Changes to a nanobody against the molybdenum cofactor carrier from Geobacteraceae

The target is the molybdenum cofactor carrier from Geobacteraceae; the sequence shown may be one domain of it.

Target sequence: MMLKKVISGGQTGVDRAGLDAAMDAGIPVGGCCPKGRKSEDGTIPDIYPLQELSTTQYHIRTEKNVVESDGTLILNKGPLTQGTKATYEYTQQHHKAYLIVQLDAEQMIDPAQVVRWIEGQQIRVLNVAGPRESKFPEGIYREASLYLGKVFSMLKEDH

Starting nanobody sequence: QVQLQESGGGLVQPGGSLRLSCAASGSISSGTIIGWYRQAPGKQREQVATISGDPSIEYADSVKGRFTISRDNAKNTVYLQMNSLKPEDTAVYYCNALDLRRRAPGRGSWGQGTQVTVSS

Structure prediction before any mutation:
């Protein structure tokens, strides 16, 4: 398996789902978080091996995770807004590989297509991004966890 | 499980004000995110404002500068002060409480909703 590490900012929702799904699949995790290990549900639990930055600003952490990855996978619902839009904009500014999976699309990109993208881009460090849980309280964490579980399971099965 | 009851909705003219209340019964932890969401007829429910345990407050762009979310922990109540109301603010407003500690599987608790109508 070429994928060596999954990183995120440790925020609720898609960020946390990326870390949890990777850990469940036995994939090393990491990434950067703001000073104080900030997230909307309080302090990010110590079980997530994130590098704490010297700034409290989410957007600086977001940019660093984009730049320090080989590619960014965005799981999104509705329009790109807030931190998820910022992630997309940073991938454009820094010319980094990205893929947007629109979870509410009629023809959603399936997990096998994500696996082919990871392999085709030779991604060793994958950044996972998307909305925080409060944006979609019906359960974007659960949706993202199920989706990423399939992606990571397929990556492991090829080996 | 937390039960939520919204109140304070009503009919108001453009430019008017309303204060919504979300009273919680049961225990609310410091890690709980409490938010206001709204749904206009024929539209998807959208986030309006949230207040988190890492005392951060988020607003939808369409309400920034006009709406203020606040919390009274002694009363177990979250408020939404809505000023400079516009016809596009017309919706059913819902309160939601999310406890997301440790990959919590649960969806948030929702109230029954309170109607806000802004019409001349």
């Amino acid at each position: 398996m070429m994928l060596k590490k999954v990183i995120s900012g440790g925020q609720t929702g898609v960020d946390r789902a990326g870390l949890d799904a990777a850990m469940d699949a036995g994939i090393p995790v990491g990434g950067c978080c703001p000073k104080g290990r900030k997230s909307e549900d309080g302090t990010i639990p110590d079980i997530y091996p994130l590098q704490e930055l010297s700034t409290t600003q989410y957007h600086i952490r977001t940019e660093k995770n984009v730049v320090e990855s080989d590619g960014t996978l965005i799981l999104n619902k509705g329009p790109l807004t807030q931190g998820t839009k910022a992630t997309y904009e940073y991938t454009q500014q820094h010319h980094k590989a990205y893929l947007i999976v629109q979870l509410d699309a009629e023809q959603m990109i399936d997990p096998a297509q994500v696996v082919r993208w990871i392999e085709g881009q030779q991604i060793r460090v994958l950044n996972v991004a998307g909305p925080r849980e409060s944006k979609f309280p019906e359960g974007i964490y659960r949706e993202a966890s199920l989706y990423l579980g399939k992606v990571f399971s397929m990556l492991k099965e090829d080996h | 499980q937390v039960q939520l009851q919204e109140s304070g909705g009503g009919l108001v003219q453009p430019g008017g004000s309303l204060r919504l209340s979300c009273a919680a019964s049961g225990s609310i932890s410091s890690g709980t995110i409490i938010g206001w969401y709204r749904q206009a007829p024929g539209k998807q429910r959208e986030q309006v404002a949230t207040i988190s345990g890492d005392p951060s407050i988020e607003y939808a762009d369409s309400v920034k500068g006009r709406f203020t979310i606040s919390r009274d922990n002694a009363k177990n109540t979250v408020y939404l002060q809505m000023n400079s109301l516009k016809p596009e603010d017309t919706a059913v407003y819902y309160c939601n409480a999310l406890d997301l500690r440790r990959r919590a599987p649960g969806r948030g608790s929702w109230g029954q909703g309170t109607q806000v109508t802004v019409s001349s």

Residues are numbered sequentially along each chain. The structures and binding effects described here were all computed; none was measured.

1. Trial 1 made three changes to the starting design, the first reference: Ser52Glu in the second binding loop (CDR2), and Leu100Glu and Arg107Leu in the third (CDR3). Ser52 had only brushed the target's Glu40, Leu100 had packed against the target's Thr12, Asp41 and Glu133, and Arg107 had lightly touched its Pro137 and Glu138. Against the target, the variant was predicted to perform far worse than the reference, which stayed as it was. The model gave no reliable placement for the new side chains. A likely reason is charge: two of the changes put glutamates near target residues that are already acidic.

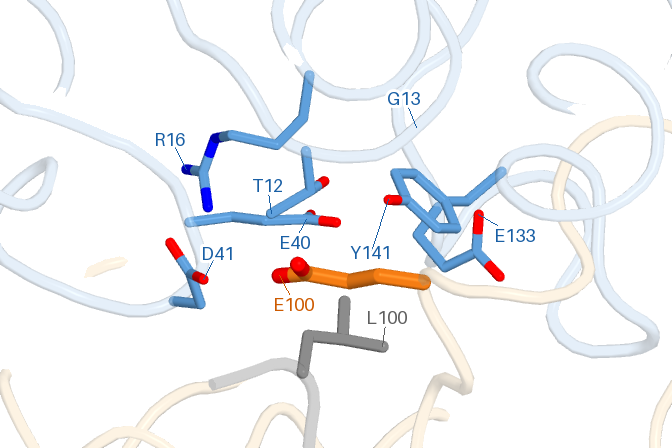
Leu100Glu, with the old side chain in gray, the new one in orange and target residues including Asp41 and Glu133 in blue, the variant being laid onto the earlier design's pose. Each close-up shows one of several predicted models, with close polar atoms joined by dashes; some don't hold up in repeat predictions, and the text doesn't count them.

2. Trial 2 combined Ile33Lys in CDR1 with Asn96Tyr, Arg103Lys and Arg107Ser in CDR3. Ile33 had packed on the target's Glu40, and Arg103 had formed salt bridges with the target's Asp20 and Asp24. Asn96 and Arg107 had made only slight contacts, around Pro137. The computed flag for affinity was strongly down, and the reference was kept. The new contacts could not be placed with confidence. Loss of charge is not an obvious explanation, since Lys103 keeps arginine's positive charge and Lys33 would bring another one towards Glu40.

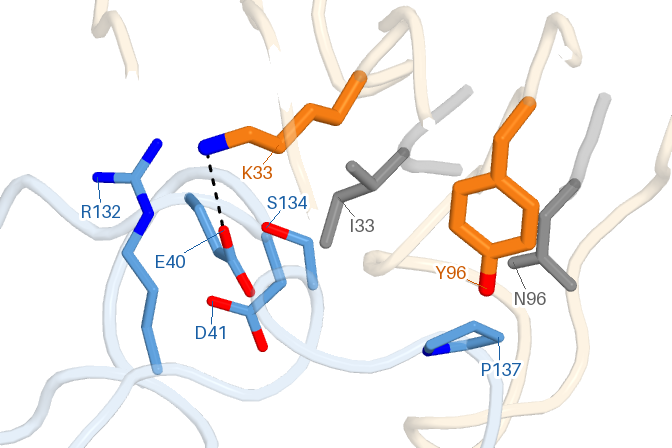
Ile33Lys and Asn96Tyr, with target residues including Glu40 and Pro137.

3. Trial 3 changed three CDR3 residues: Leu98Thr, Arg101Glu and Arg107Tyr. Leu98 had packed against the target's Glu133, Ser134 and Pro137, while Arg101 had grazed its Asp41 and Arg107 its Pro137 and Glu138. Relative to the reference, the set was predicted to be highly detrimental to binding, so it was not carried forward. No trustworthy pose showed what replaced the old contacts. Threonine is smaller and more polar than leucine, so weaker nonpolar packing may have contributed, as may the negative charge of Glu101 near Asp41.

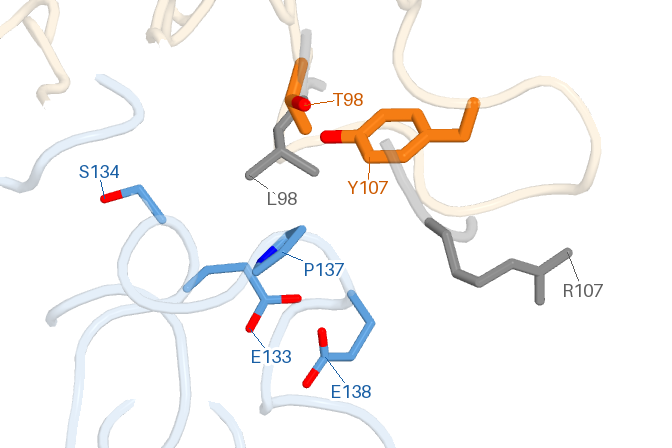
Leu98Thr and Arg107Tyr, with the target's Glu133, Ser134, Pro137 and Glu138.

4. Trial 4 made two neighboring changes in CDR3, Arg107Lys and Gly108Leu. Arg107 had made slight contact with the target's Pro137 and Glu138, and Gly108 had no lasting contact. The predicted verdict was a loss, though not one of the largest, and the reference was unchanged. The variant's contacts remained uncertain. Lysine preserves the positive charge at 107, so the known contacts do not explain the result.

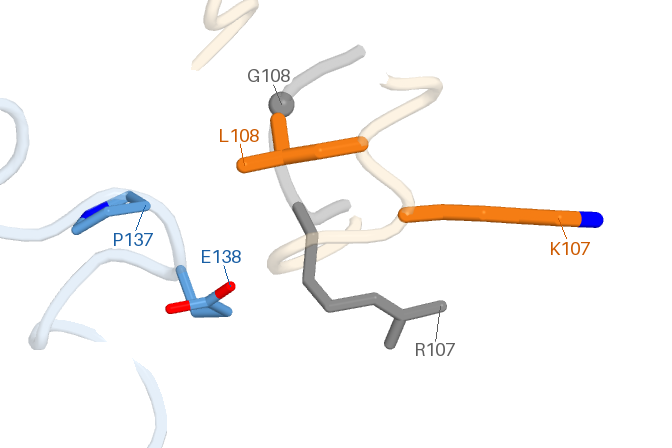
Arg107Lys and Gly108Leu, with the target's Pro137 and Glu138.

5. Trial 5 joined Glu58Trp in CDR2 to Leu98Ile, Arg101Asn and Arg103Asn in CDR3. Glu58 had formed a salt bridge with the target's Arg132, and Arg103 had paired with Asp20 and Asp24. Leu98 had packed on Glu133, Ser134 and Pro137, and Arg101 had just reached Asp41. With these changes present, the binder's hold on the target was predicted to loosen greatly, and the reference stood. The new arrangement could not be modelled reliably. Tryptophan and asparagine are both uncharged, so losing the charge pairs at 58 and 103 probably hurt.

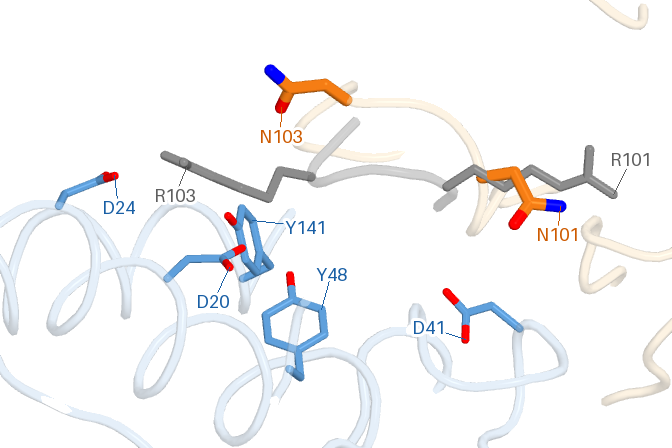
Arg103Asn and Arg101Asn, laid onto the earlier design's pose, with target residues including Asp20, Asp24 and Asp41.

6. Trial 6 tested Ile33Leu in CDR1, Thr50Asn in CDR2 and Arg103Trp in CDR3. Ile33 had packed on the target's Glu40, Thr50 had lightly met its Ser134, and Arg103 had held Asp20 and Asp24 through salt bridges. Against the target, this variant was predicted to perform worse than the reference, which was retained. Its contacts were not confidently resolved. Tryptophan is large but carries no charge to pair with the two aspartates, a plausible part of the loss.

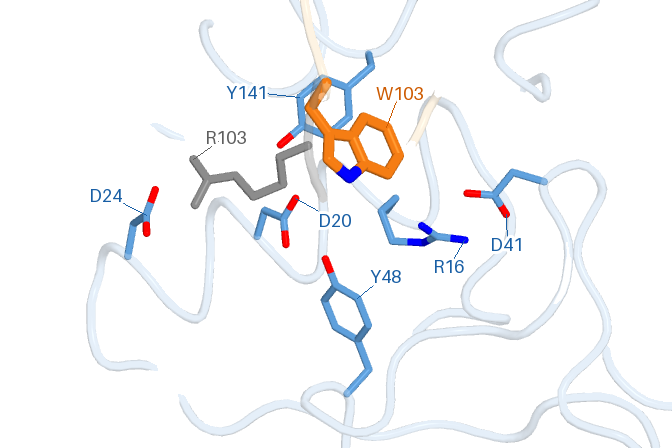
Arg103Trp, with target residues including Asp20, Asp24 and Tyr141.

7. Trial 7 brought together Ile33Val in CDR1, Ser52Thr in CDR2 and Ala104Arg in CDR3. Ile33 had packed on the target's Glu40, Ser52 had only skimmed that residue, and Ala104 had no stable contact. The computed affinity flag was up, and this variant became the reference. Val33 packed on Glu40 and Ser134, and Thr52 on Glu40. Arg104 formed a salt bridge with Asp24 and both packed on and hydrogen-bonded to Tyr141, while the unchanged Arg103 gained a hydrogen bond to Tyr48. Added positive charge near Asp24 may have helped, but the three changes were not separated.

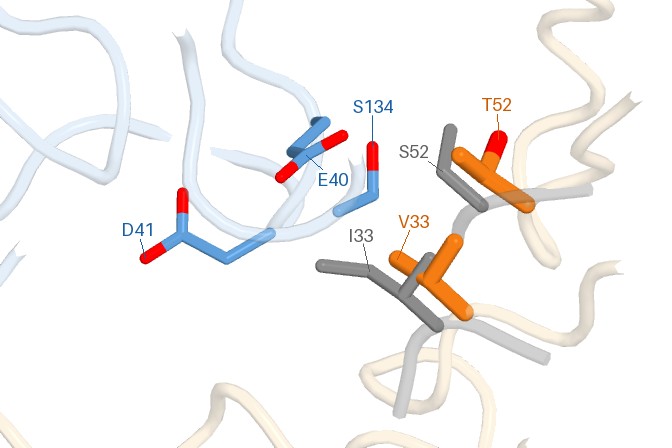
Ile33Val and Ser52Thr, with the target's Glu40, Asp41 and Ser134.

8. Trial 8 made three CDR3 changes to the new reference: Leu98His, Arg103Tyr and Gly108Leu. Leu98 still packed on the target's Glu133, Ser134 and Pro137. Arg103 now had a salt bridge with Asp20, packing on Ile47 and a hydrogen bond to Tyr48, and Gly108 shared a backbone-to-backbone hydrogen bond with Pro137. The combination was predicted to be highly detrimental relative to the reference, and was dropped. No dependable new contacts emerged. Tyrosine cannot replace arginine's charge beside Asp20, which may account for some of the loss.

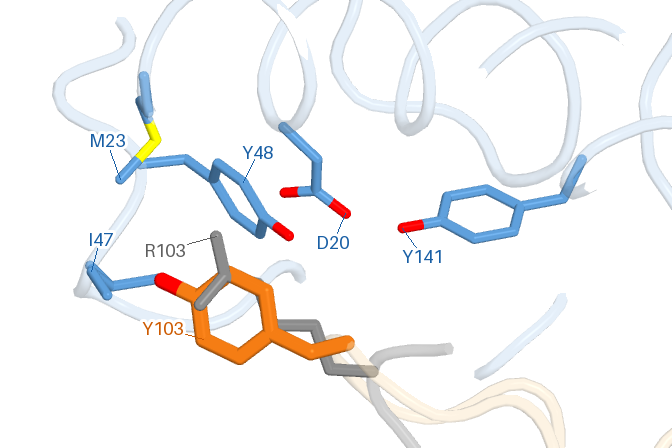
Arg103Tyr, with target residues including Asp20, Ile47 and Tyr48.

9. Trial 9 changed Thr52Lys and Tyr59Thr in CDR2 and Leu98Gly in CDR3. Thr52 had packed on the target's Glu40, Tyr59 had used its backbone to hydrogen-bond to Gln82, and Leu98 had packed on Glu133, Ser134 and Pro137. The predicted verdict was a large loss, leaving the reference in place. The model could not settle the new contacts. Glycine has no side chain with which to replace leucine's packing, a likely contributor.

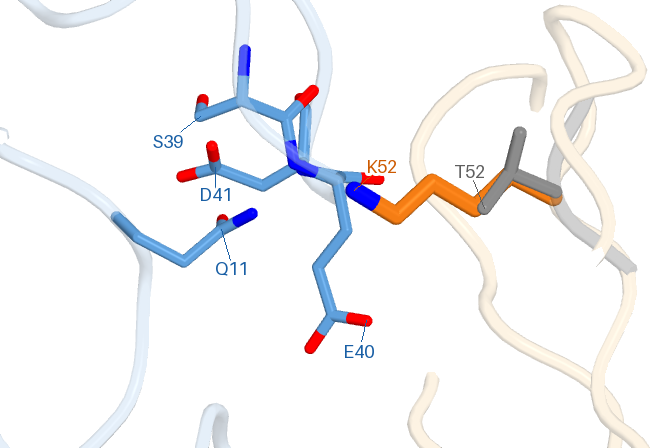
Thr52Lys, laid onto the earlier design's pose, with target residues including Glu40 and Asp41.

10. Trial 10 paired Glu58Asp in CDR2 with Arg102Ile in CDR3. Glu58 had packed on the target's Arg132, and Arg102 had no steady contact. With both present, the binder's hold was predicted to loosen, and the reference was kept. Yet Asp58 formed salt bridges with Arg132 and Lys135 and a hydrogen bond to Gln82, while Ile102 still had no lasting contact. Elsewhere, Arg45 lost its salt bridge with Glu138, and Tyr59 its backbone hydrogen bond to Gln82. These mixed gains and losses do not clearly explain the ranking.

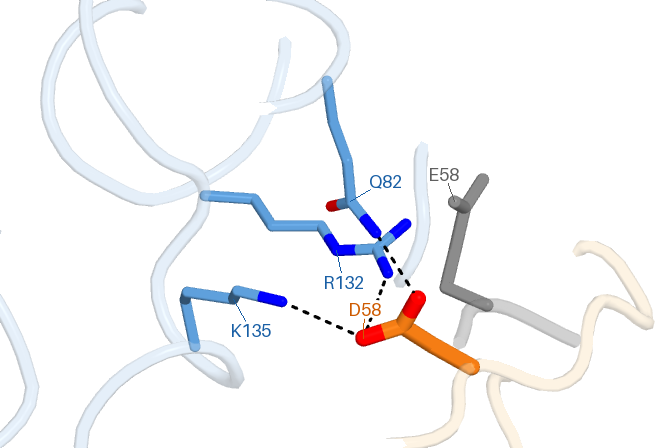
Glu58Asp, with the target's Gln82, Arg132 and Lys135.

11. Trial 11 used Glu58Asp and Arg102Ile again, now with Ser56Glu in CDR2 and Gly108Asn in CDR3. Glu58 had packed on the target's Arg132, and Gly108 had a backbone-to-backbone hydrogen bond with Pro137; Ser56 and Arg102 had no stable contacts. Against the target, the variant was predicted to perform better than the reference and replaced it. Glu56 packed on and hydrogen-bonded to the target's Tyr58. Asp58 hydrogen-bonded to Gln82 and packed on Arg132, and Asn108 packed on Pro137 and hydrogen-bonded to its backbone. Ile102 remained without steady contact. Compared with trial 10, the extra polar side chains at 56 and 108 probably helped, though their separate effects are unknown.

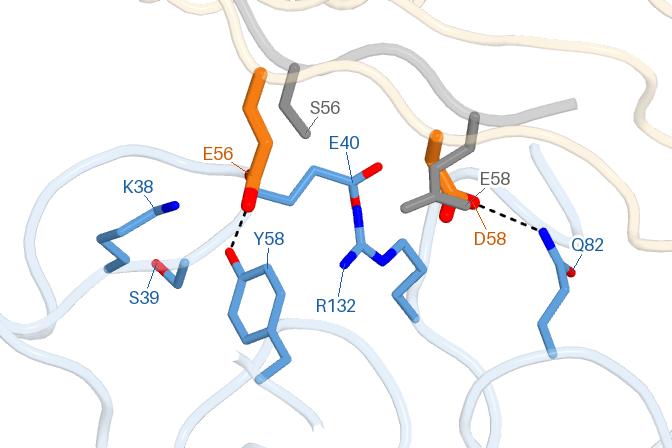
Ser56Glu and Glu58Asp, with target residues including Tyr58, Gln82 and Arg132.

12. Trial 12 changed Thr52Ser and Asp58Leu in CDR2, and Arg107Lys and Asn108Gln in CDR3. Thr52 had packed on the target's Glu40, and Asp58 had contacted Gln82 and Arg132. Arg107 had formed a salt bridge with Glu133 and a hydrogen bond to the backbone of Pro137, which Asn108 also contacted. The computed affinity flag was sharply down, so the reference stayed. Ser52 only grazed Glu40, Leu58 kept its packing on Arg132 but lost the hydrogen bond to Gln82, Lys107 had no lasting contact, and Gln108 kept only its hydrogen bond. Leucine's nonpolar side chain cannot hydrogen-bond to Gln82, which may be one reason for the drop.

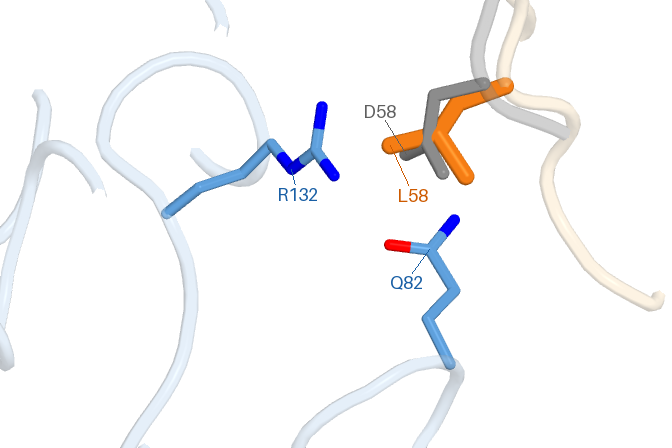
Asp58Leu, with the target's Gln82 and Arg132.

13. Trial 13 combined Thr50Lys and Asp58Gly in CDR2 with Leu100Tyr and Arg107Tyr in CDR3. Thr50 had slight contact with the target's Ser134, and Asp58 had engaged Gln82 and Arg132. Leu100 had packed on Glu40, Asp41 and Glu133, while Arg107 had paired with Glu133 and hydrogen-bonded to the backbone of Pro137. Relative to the reference, the set was predicted to be highly detrimental, and it was set aside. Its new contacts were unresolved. Tyr107 lacks the positive charge that had paired with Glu133, a possible factor.

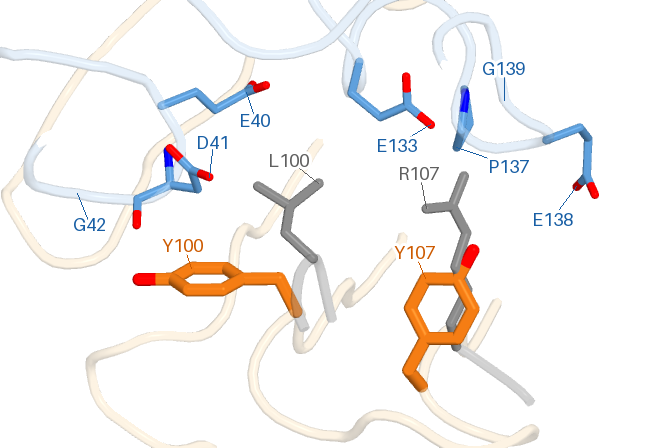
Leu100Tyr and Arg107Tyr, laid onto the earlier design's pose, with target residues including Asp41, Glu133 and Pro137.

14. Trial 14 tested Thr52Gly and Tyr59Lys in CDR2 with Arg107Lys in CDR3. Thr52 had packed on the target's Glu40, Tyr59 had made a backbone hydrogen bond to Gln82, and Arg107 had contacted Glu133 and Pro137. The predicted verdict was a loss, and the reference was unchanged. The binder shifted on the target: Gly52 scarcely met Glu40, Lys59 and Lys107 had no steady contacts, and Glu56 lost Tyr58. Glycine's missing side chain likely explains the weaker contact at 52, but not necessarily the whole result.

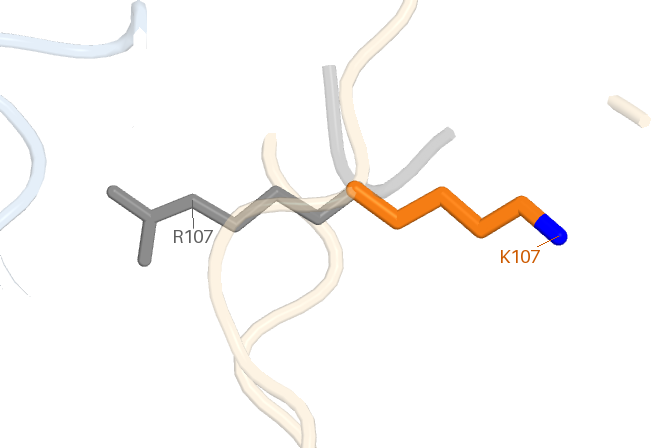
Arg107Lys, with the old binder laid onto the new pose and no target residue close enough to be drawn.

15. Trial 15 made two changes, Gly53His in CDR2 and Asp99Glu in CDR3. Neither original residue had a steady contact with the target. With both present, the binder's hold was predicted to tighten greatly, and the variant became the reference. His53 and Glu99 still had no lasting target contacts. Elsewhere, Glu56 gained a salt bridge with Lys38, Gln47 a hydrogen bond to Lys135, and Arg45 packing on Pro137, while Asp58 lost its packing on Arg132 and Asp61 its contacts with Gln82. How the two changes led to this result is not clear from the contacts.

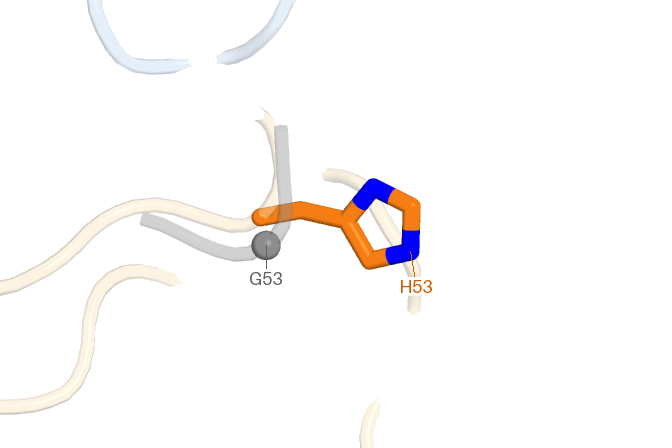
Gly53His, with no target residue close enough to be drawn.

The variant from trial 15 was the best overall, and was predicted to bind far better than the starting design.

Final nanobody sequence: QVQLQESGGGLVQPGGSLRLSCAASGSISSGTVIGWYRQAPGKQREQVATITHDPEIDYADSVKGRFTISRDNAKNTVYLQMNSLKPEDTAVYYCNALELRIRRPGRNSWGQGTQVTVSS

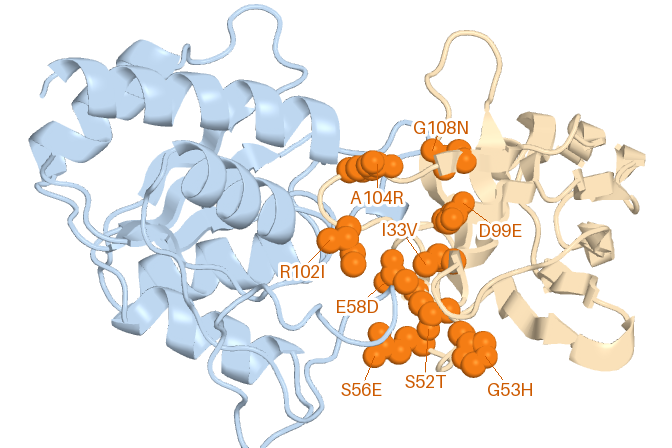
The whole final complex, with the target in pale blue, the binder in pale orange and the side chains that differ from the start as orange spheres.

What this target wants from a binder

The predictions favor an arginine at 103, facing the target's Asp20 and Asp24. Lysine, asparagine, tryptophan and tyrosine there all appeared in losing combinations, and the lysine result suggests that positive charge alone may not be enough. They also favor leucine at 98 and 100, packing around Glu133. Every replacement tried at either position came in a losing set, including the similar isoleucine at 98. An acidic residue at 100 looks especially unsuitable beside Asp41 and Glu133.

Near Glu40, the favored pair is valine at 33 and threonine at 52: small side chains that can pack without adding negative charge. Glutamate, lysine, serine and glycine at 52 all belonged to losing sets. Further along CDR2, Glu56 suits Lys38 and Tyr58, and Asp58 can hydrogen-bond to Gln82. Asp58 appeared in both a losing and a winning set, so its value seems to depend on its surroundings.

Arginine at 107 and asparagine at 108 are the safer choices near Pro137, since the alternatives tried after each was in place all lost. The final model does not list either among its main contacts, however, so their roles are less certain. The predictions also favor His53 and Glu99 as a pair, without showing which matters or why. Because nearly every lesson comes from changes made together, single changes would be the clearest next test.